Scientist: The target is an AMP-binding enzyme from Actinomycetes, or possibly one domain of it: MVHLGRLDHQVKVRGYRVELGEIEAALRAHPGVVDAVVLAIPGDDGEVELVAACTGEVGDTDEVLTALSARLPAYMVPRTVAAFDLLPLNQNGKVDRKALGATLAGAVR

The starting nanobody, numbered sequentially along its chain, is: QVQLQESGGGLVQPGGSLRLSCAASGLDFSMYRASWYRQAPGKERELVATTRSSSGSTQYADSVKGRFTISRDNAKNTVSLQMNSLKPEDTAVYYCNLGLNVTRRRIDYWGQGTQVTVSS

Modelled complex:
């Protein structure tokens, strides 16, 4: 089951209320990142896992994750960062979070 | 399931042209960087050309600049390589590649390859 979006993009991670937009803003502040989306997906243990997608001239995604770790509390740091060429869009021109979630779920596992 | 199918390889004389094509299925093609690689006998696989959806930017190995043109059609899930002014040293198996960088790994999909032979 993939948790795609919420009314206010808030999720609970290990008892903390997390604003996904705050993580997305931190990603967009990273050099080379143009766009960023963070999703909450179920992990193997029933806990929510945060996964991030970004676009732009992003070099090493390990460096992106390291930079996030230095700026954010541990519970807000995504488990995975994936650099896409384009994010999938729906007919309204917005990120298709369902399609993105399906791809990210495969990439995480 | 993801599948990449190359076509367009063959035997050609020096100075000739070929157009390679790669059709992708089972994924959203626009999300991935698309590339052509080649491997000649006894050599390591090398990047020939790459193209990105977002910028339309292209990159080429120095040995093929000005002779090869990569293009992609995201609507048809295809990437092509127009190969002009072919030389014997262009002889290799050419592979289609779609790539995605993920932390601590890369996700790469590869075709089976298509043989290009340039000889008199």
């Amino acid at each position: 089951m993939v948790h795609l979006g919420r009314l206010d993009h808030q999720v609970k991670v290990r008892g903390y209320r997390v604003e996904l937009g705050e993580i997305e803003a931190a990603l967009r502040a990273h050099p080379g990142v143009v766009d960023a989306v963070v999703l909450a997906i179920p992990g193997d243990d029933g806990e929510v896992e945060l996964v991030a997608a970004c676009t732009g001239e992003v070099g090493d995604t390990d460096e992106v994750l390291t930079a996030l770790s230095a700026r954010l509390p541990a519970y807000m740091v995504p488990r995975t960062v994936a650099a896409f060429d384009l994010l999938p869009l729906n007919q309204n021109g917005k990120v298709d979070r369902k399609a993105l979630g399906a791809t990210l779920a495969g990439a995480v596992r | 399931q993801v599948q990449l199918q190359e076509s367009g390889g063959g035997l050609v004389q020096p100075g000739g042209s070929l157009r390679l094509s790669c059709a992708a299925s089972g994924l959203d093609f626009s999300m991935y960087r698309a590339s052509w690689y080649r491997q000649a006998p006894g050599k390591e696989r090398e990047l020939v050309a790459t193209t990105r959806s977002s910028s339309g930017s292209t990159q080429y190995a120095d040995s093929v600049k000005g002779r090869f043109t990569i293009s992609r059609d995201n609507a048809k899930n295809t990437v092509s390589l127009q190969m002009n002014s072919l030389k014997p040293e262009d002889t290799a198996v050419y592979y289609c590649n779609l790539g995605l960088n993920v932390t601590r790994r890369r996700i790469d999909y590869w075709g089976q390859g298509t043989q290009v032979t340039v000889s008199s």

Colleague: Every structure and outcome here comes from computational prediction, with nothing measured in an assay.

Scientist: The first trial makes Leu100→Pro and Thr103→Arg in the binder's CDR3. Leu100 rests on target Phe84, while Thr103 packs against target Thr61, Leu65 and Val81 and hydrogen-bonds to Thr61 and Val81 through its backbone. What happens?

Colleague: Predicted binding is reduced, so the starting design remains the parent, our best so far. Pro100 still touches Phe84, but Arg103 lies against target Asp62, losing the original packing and the Val81 bond. Arginine may be too long for that spot, though proline's backbone constraint could also contribute.

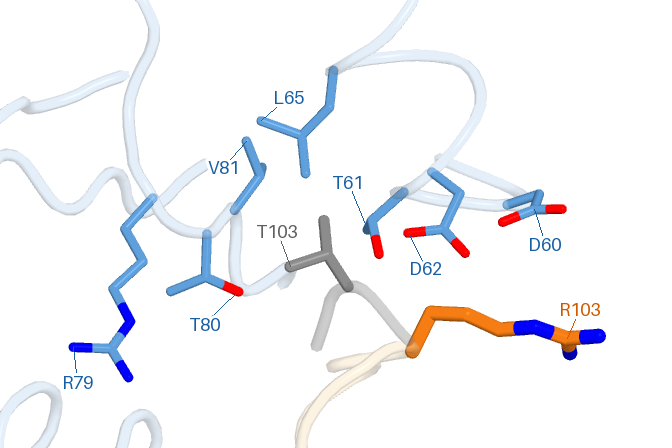
Thr103→Arg near target Thr61, Asp62, Leu65 and Val81, with the old side chain gray, the new one orange and target residues blue. Each close-up shows one of several predicted models, with close polar atoms joined by dashes; some don't hold up in repeat predictions, and the text doesn't count them.

Scientist: Next come Leu100→Ile, again at target Phe84, and Arg105→His in CDR3, where the arginine hydrogen-bonds to the backbone of target Ala107.

Colleague: Predicted affinity is higher, and both mutations enter the parent. Ile100 keeps the Phe84 contact and His105 packs against Ala107. In CDR2, binder Ser54 gains hydrogen bonds to target Asp85, while binder Arg52 loses its salt bridge there. The nanobody may be settling into a better fit, but neither mutation can take the credit alone.

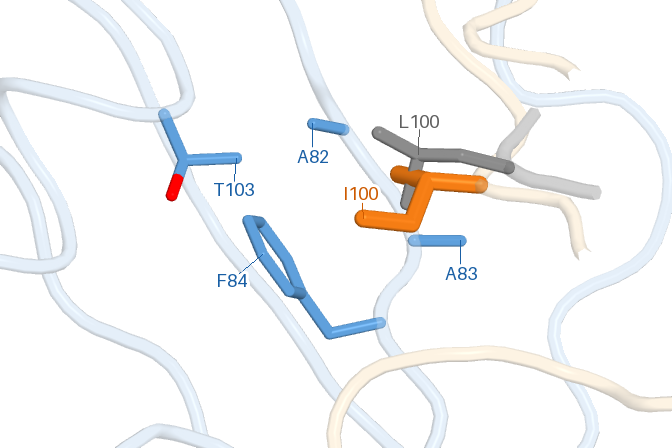
Leu100→Ile beside target Ala82, Ala83 and Phe84.

Scientist: What about Tyr32→Arg in CDR1 with Ile100→Val? Tyr32 only grazes Asp85 and the target's own Thr103, and Ile100 sits on Phe84.

Colleague: There is a large reduction in predicted binding. The new residues touch the same partners, yet binder Ser54 loses hydrogen bonds to Asp85, and binder Ser30 loses its backbone bond to target Leu86. Either mutation might disturb how the loops sit; their direct contacts don't explain the drop.

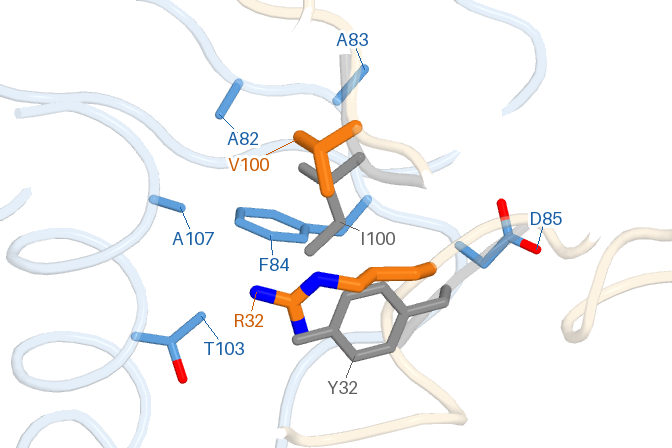
Ile100→Val and Tyr32→Arg around target Phe84, Asp85 and Thr103.

Scientist: In CDR2, Arg52 forms a salt bridge with target Glu57 and touches Asp85. Ser54 hydrogen-bonds to Asp85 and packs against it and Leu86. How do Arg52→Trp and Ser54→Asn fare?

Colleague: Predicted binding is essentially unchanged, so the parent stays. Trp52 lies against Glu57 and Asp85, and Asn54 preserves part of the hydrogen bonding to Asp85. The new packing may offset the lost salt bridge.

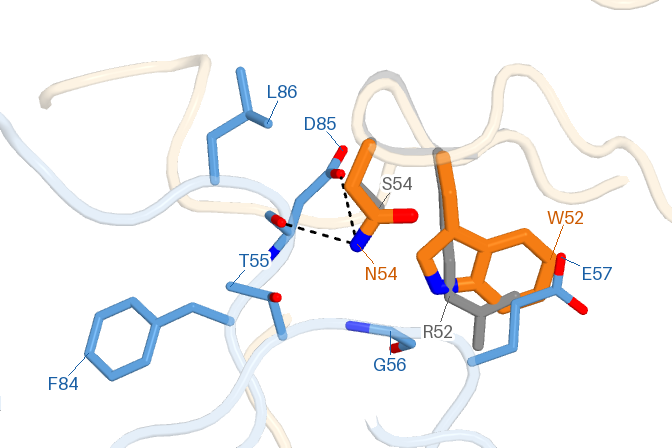
Ser54→Asn and Arg52→Trp near target Glu57, Asp85 and Leu86.

Scientist: And Thr103→Val alone? The binder's threonine packs among target Thr61, Leu65 and Val81, and its hydroxyl now bonds to the Val81 backbone too.

Colleague: Predicted affinity is about the same, and threonine stays. Valine retains the packing and the bonds made by its backbone, and also touches target Asp62. The side chains are nearly the same shape, which suggests that fit matters more here than the hydroxyl.

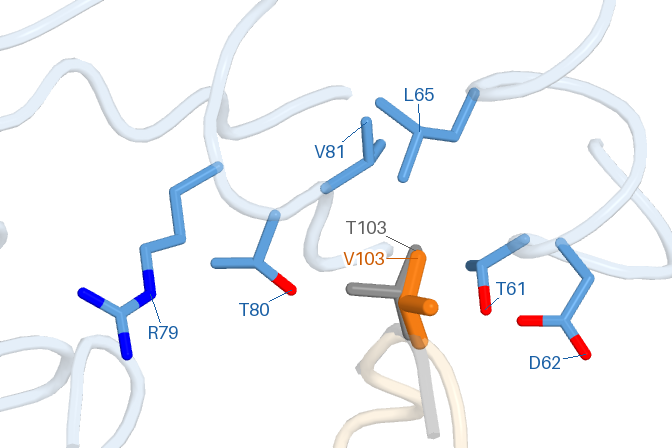
Thr103→Val among target Thr61, Asp62, Leu65 and Val81.

Scientist: The next trial pairs Tyr32→Leu with Ser53→Gly. Tyr32 brushes target Asp85 and Thr103, and Ser53 in CDR2 bonds to Asp85 through its backbone.

Colleague: Predicted affinity is much lower. Leu32 reaches target Phe84 and Gly53 keeps the backbone bond, but again binder Ser54 loses bonds to Asp85 and Ser30 its bond to Leu86. Tyrosine may support the loops despite its marginal contacts, or glycine may loosen CDR2.

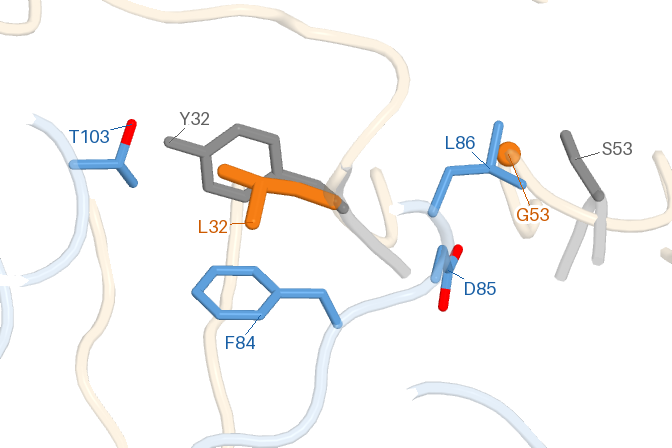
Ser53→Gly and Tyr32→Leu near target Phe84, Asp85 and Leu86.

Scientist: What does Ser53→Gln do by itself, given serine's backbone bond to target Asp85?

Colleague: It leaves predicted binding unchanged and isn't kept. Glutamine holds that bond, adds a side-chain bond to Asp85, and packs on Asp85 and Leu86. Binder Arg52 and Ser54 lose packing in the same area, so the gains and losses probably cancel.

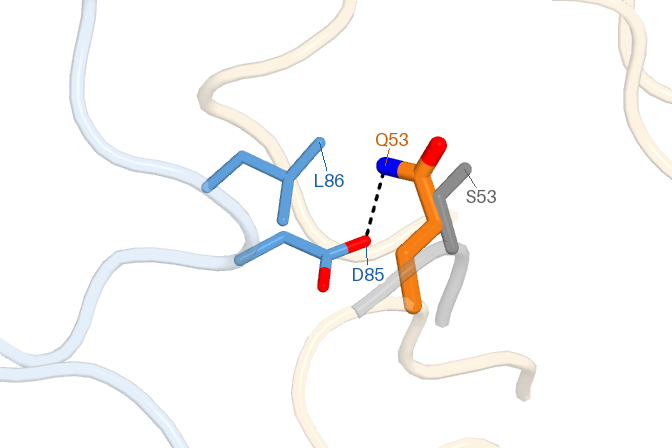
Ser53→Gln beside target Asp85 and Leu86.

Scientist: Now take Tyr32→Ile and Ser54→Glu. The tyrosine skims target Asp85 and Thr103, while the serine hydrogen-bonds to both the backbone and side chain of Asp85.

Colleague: The pair reduces predicted binding. Ile32 hardly reaches target Phe84 and Asp85, and Glu54 only packs against Leu86. A carboxylate cannot donate hydrogen bonds as serine does and would tend to repel Asp85. That is a plausible cause, although losing the tyrosine may also matter.

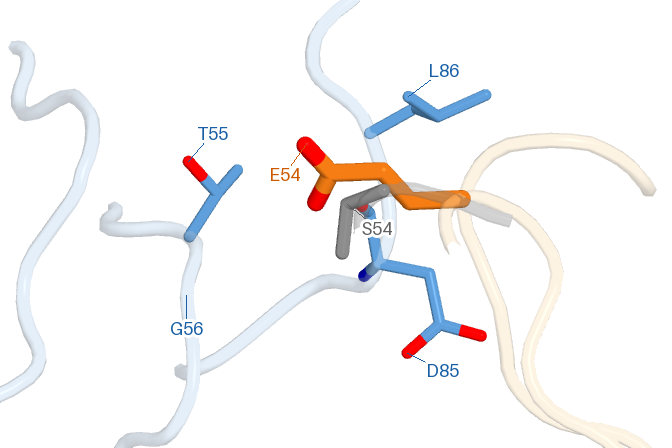
Ser54→Glu near target Gly56, Asp85 and Leu86.

Scientist: Val102 in CDR3 packs against Ala82, on a target strand. What follows from Val102→Gly?

Colleague: Predicted affinity is lower. Glycine makes only glancing contact with target Thr61, Val81 and Ala82. Removing the side chain likely costs hydrophobic packing and makes this stretch of CDR3 more flexible.

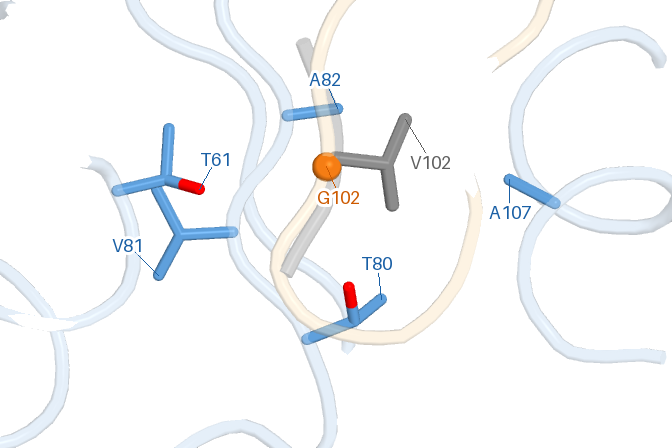
Val102→Gly near target Thr61, Val81 and Ala82.

Scientist: How about Asp28→Tyr in CDR1, where the aspartate just brushes target Pro88?

Colleague: Predicted binding holds steady, and the parent stands. Tyr28 packs on Pro88, and binder Ser30 picks up contact with target Leu86. Aromatic rings often pair well with proline, but this contact may be too peripheral to matter.

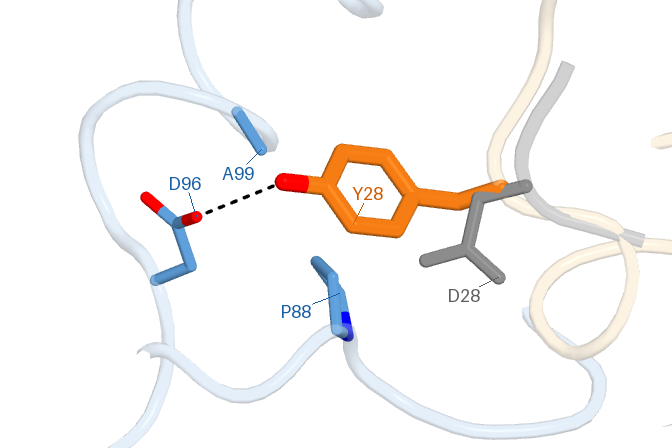
Asp28→Tyr near target Pro88, Asp96 and Ala99.

Scientist: Nearby, binder Ser30 shares a backbone hydrogen bond with target Leu86. What does Ser30→Tyr give?

Colleague: Predicted affinity is effectively unchanged, so serine remains. The ring packs against target Leu86 and Pro88, but the backbone bond disappears. It looks like an even exchange.

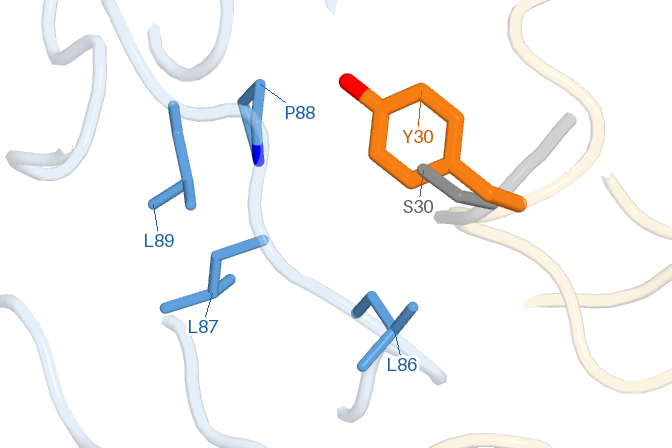
Ser30→Tyr beside target Leu86, Leu87, Pro88 and Leu89.

Scientist: Then comes Thr103→Arg on its own, replacing the threonine that nestles among target Thr61, Leu65 and Val81.

Colleague: Predicted binding is sharply reduced. Arg103 forms a salt bridge with target Asp62, touches Thr80 and keeps the backbone pairing with Val81, but loses the Thr61 bond and all of threonine's packing. Since valine is tolerated, the site seems to need a compact side chain, and a salt bridge doesn't compensate.

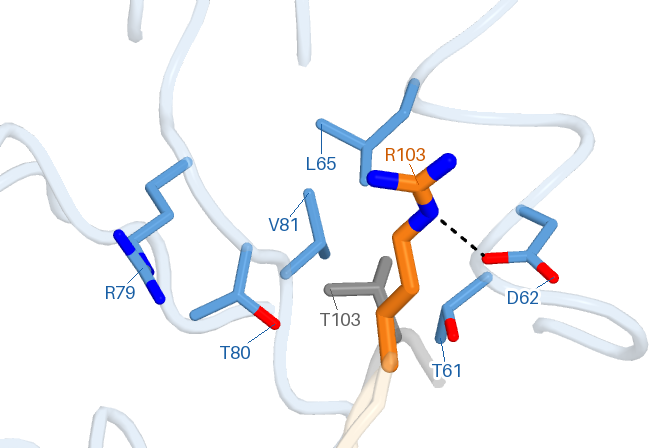
Thr103→Arg near target Thr61, Asp62, Leu65, Thr80 and Val81.

Scientist: Binder Ser55, in CDR2, hydrogen-bonds to target Glu57. What about Ser55→Thr?

Colleague: Predicted binding is improved, and Thr55 joins Ile100 and His105 in the parent. Threonine keeps the Glu57 bond and adds packing against target Gly56 and Glu57. Binder Ser30 and Ser53 also gain contact with Leu86. The extra methyl group probably fills space while leaving the hydroxyl available.

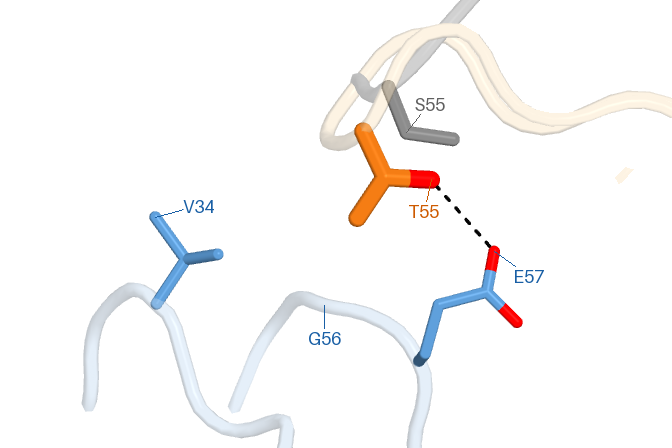
Ser55→Thr near target Val34, Gly56 and Glu57.

Scientist: With that threonine packing on target Gly56 and Glu57 and bonding to the glutamate, how does Thr55→Asp compare?

Colleague: It gives lower predicted affinity. Asp55 loses the packing and the bond, and puts a negative charge close to Glu57. Binder Arg52 also loses its salt bridge to that glutamate. Repulsion is a likely contributor.

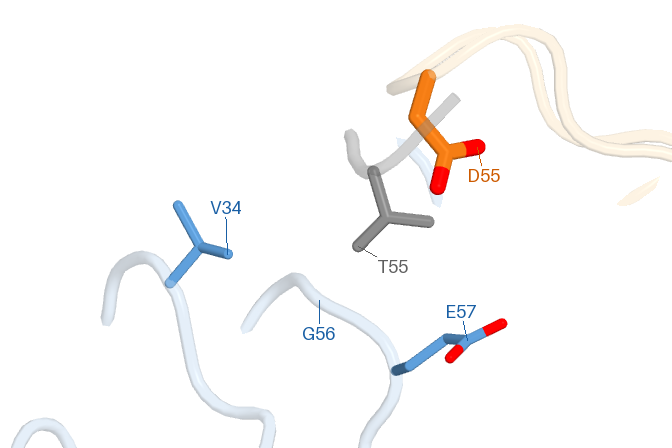
Thr55→Asp near target Val34, Gly56 and Glu57.

Scientist: Consider Ser30→Tyr with Ser54→Tyr. Ser30 bonds to and packs on target Leu86, and Ser54 hydrogen-bonds to Asp85 and the Gly56 backbone.

Colleague: Here predicted binding is greatly reduced. Tyr30 packs on target Leu86 and Pro88, while Tyr54 touches Leu86 and makes none of serine's bonds. Ser30→Tyr alone is neutral in the earlier parent, so suspicion falls on Tyr54, whose ring may be too bulky for this polar site.

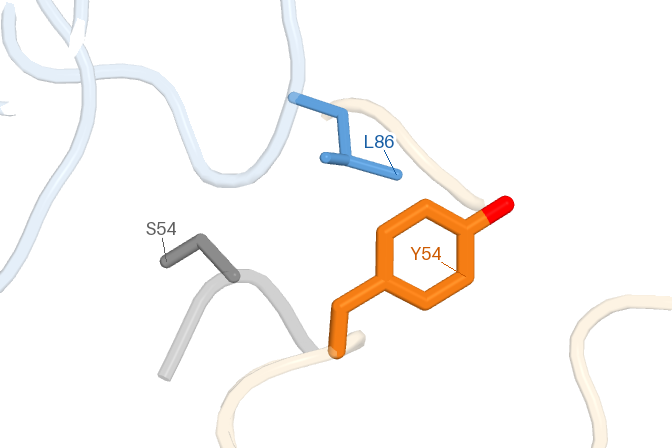
Ser54→Tyr beside target Leu86, with the old binder overlaid on the new pose.

Scientist: What about Ser53→Ile and Thr55→Gln? Ser53 touches target Leu86 and bonds to Asp85 through its backbone, while Thr55 packs on Gly56 and Glu57 and bonds to the latter.

Colleague: Predicted affinity is lower with these mutations. Ile53 retains serine's contacts and adds packing on Asp85. Gln55 still touches Glu57 but loses the hydrogen bond and the Gly56 contact. That points toward position 55, though the trial doesn't separate the two.

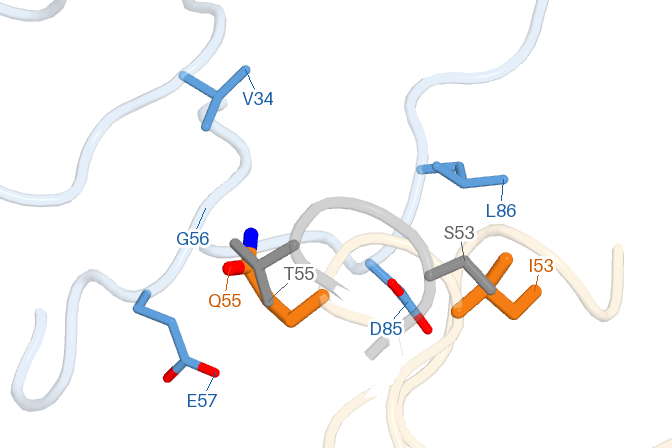
Thr55→Gln and Ser53→Ile around target Gly56, Glu57, Asp85 and Leu86.

Scientist: And Thr55→Gly with Arg104→Gln? Thr55 holds on to target Gly56 and Glu57, while Arg104 in CDR3 sits near another positive charge, target Arg79.

Colleague: The result is reduced predicted binding. Gln104 removes that charge pairing and bonds to target Asp62 through its backbone. Gly55, however, has no stable contact, and neighboring binder Ser54 loses its bonds to Asp85. A loosened CDR2 may be responsible, but the separate effect of Gln104 is unknown.

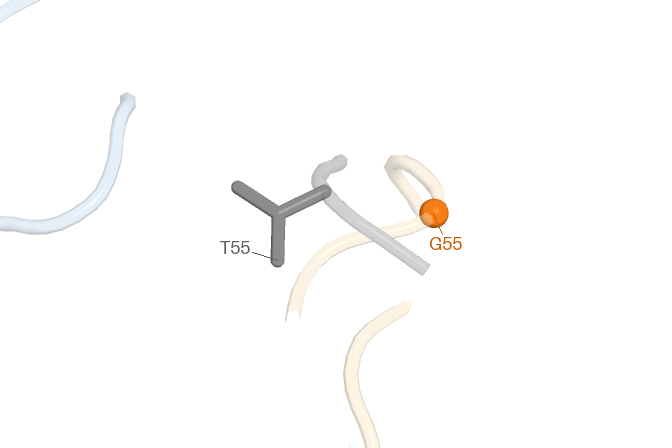
Thr55→Gly with the old binder overlaid on the new pose and no target residue near enough to be drawn.

Scientist: Which design comes out best overall?

Colleague: The one carrying Ser55→Thr, Leu100→Ile and Arg105→His, whose predicted affinity is much higher than the starting design's. Its sequence is: QVQLQESGGGLVQPGGSLRLSCAASGLDFSMYRASWYRQAPGKERELVATTRSSTGSTQYADSVKGRFTISRDNAKNTVSLQMNSLKPEDTAVYYCNLGINVTRHRIDYWGQGTQVTVSS

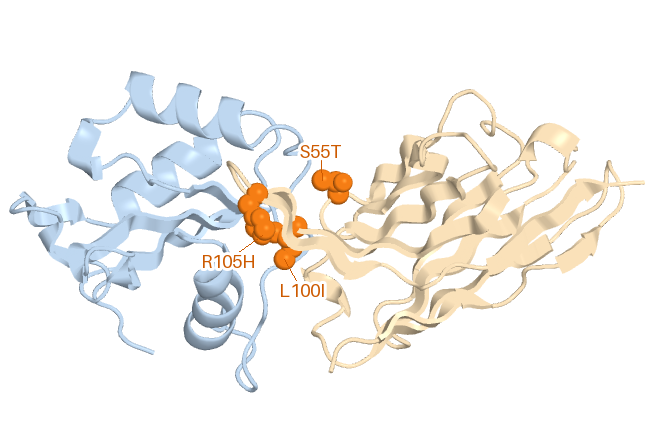
The whole final complex, with the target pale blue, the binder pale orange and side chains that differ from the start as orange spheres.

Scientist: So what does this target want from a binder?

Colleague: The predictions favor a close fit along its strand and loop from Val81 to Pro88. Binder Asn101 and Thr103 pair with that backbone, Val102 covers target Ala82, and Ile100 and Met31 supply hydrophobic packing on Phe84. Binder position 103 suits a compact, branched threonine or valine. His105 lies against target Ala107, though its benefit is seen only together with Ile100.

Around target Asp85 and Glu57, the predictions favor small hydrogen-bond donors: serine at binder position 54, with asparagine tolerated alongside Trp52, and threonine at 55. Framework Arg72 adds a salt bridge to Asp85.

They argue against arginine at binder position 103, glycine at 102 and aspartate at 55. Glutamate or tyrosine at 54, glutamine or glycine at 55, and replacements for Tyr32 also look unfavorable, though only paired mutations support that. Larger side chains at 28, 30 or 53, introduced singly, add contacts without improving predicted binding.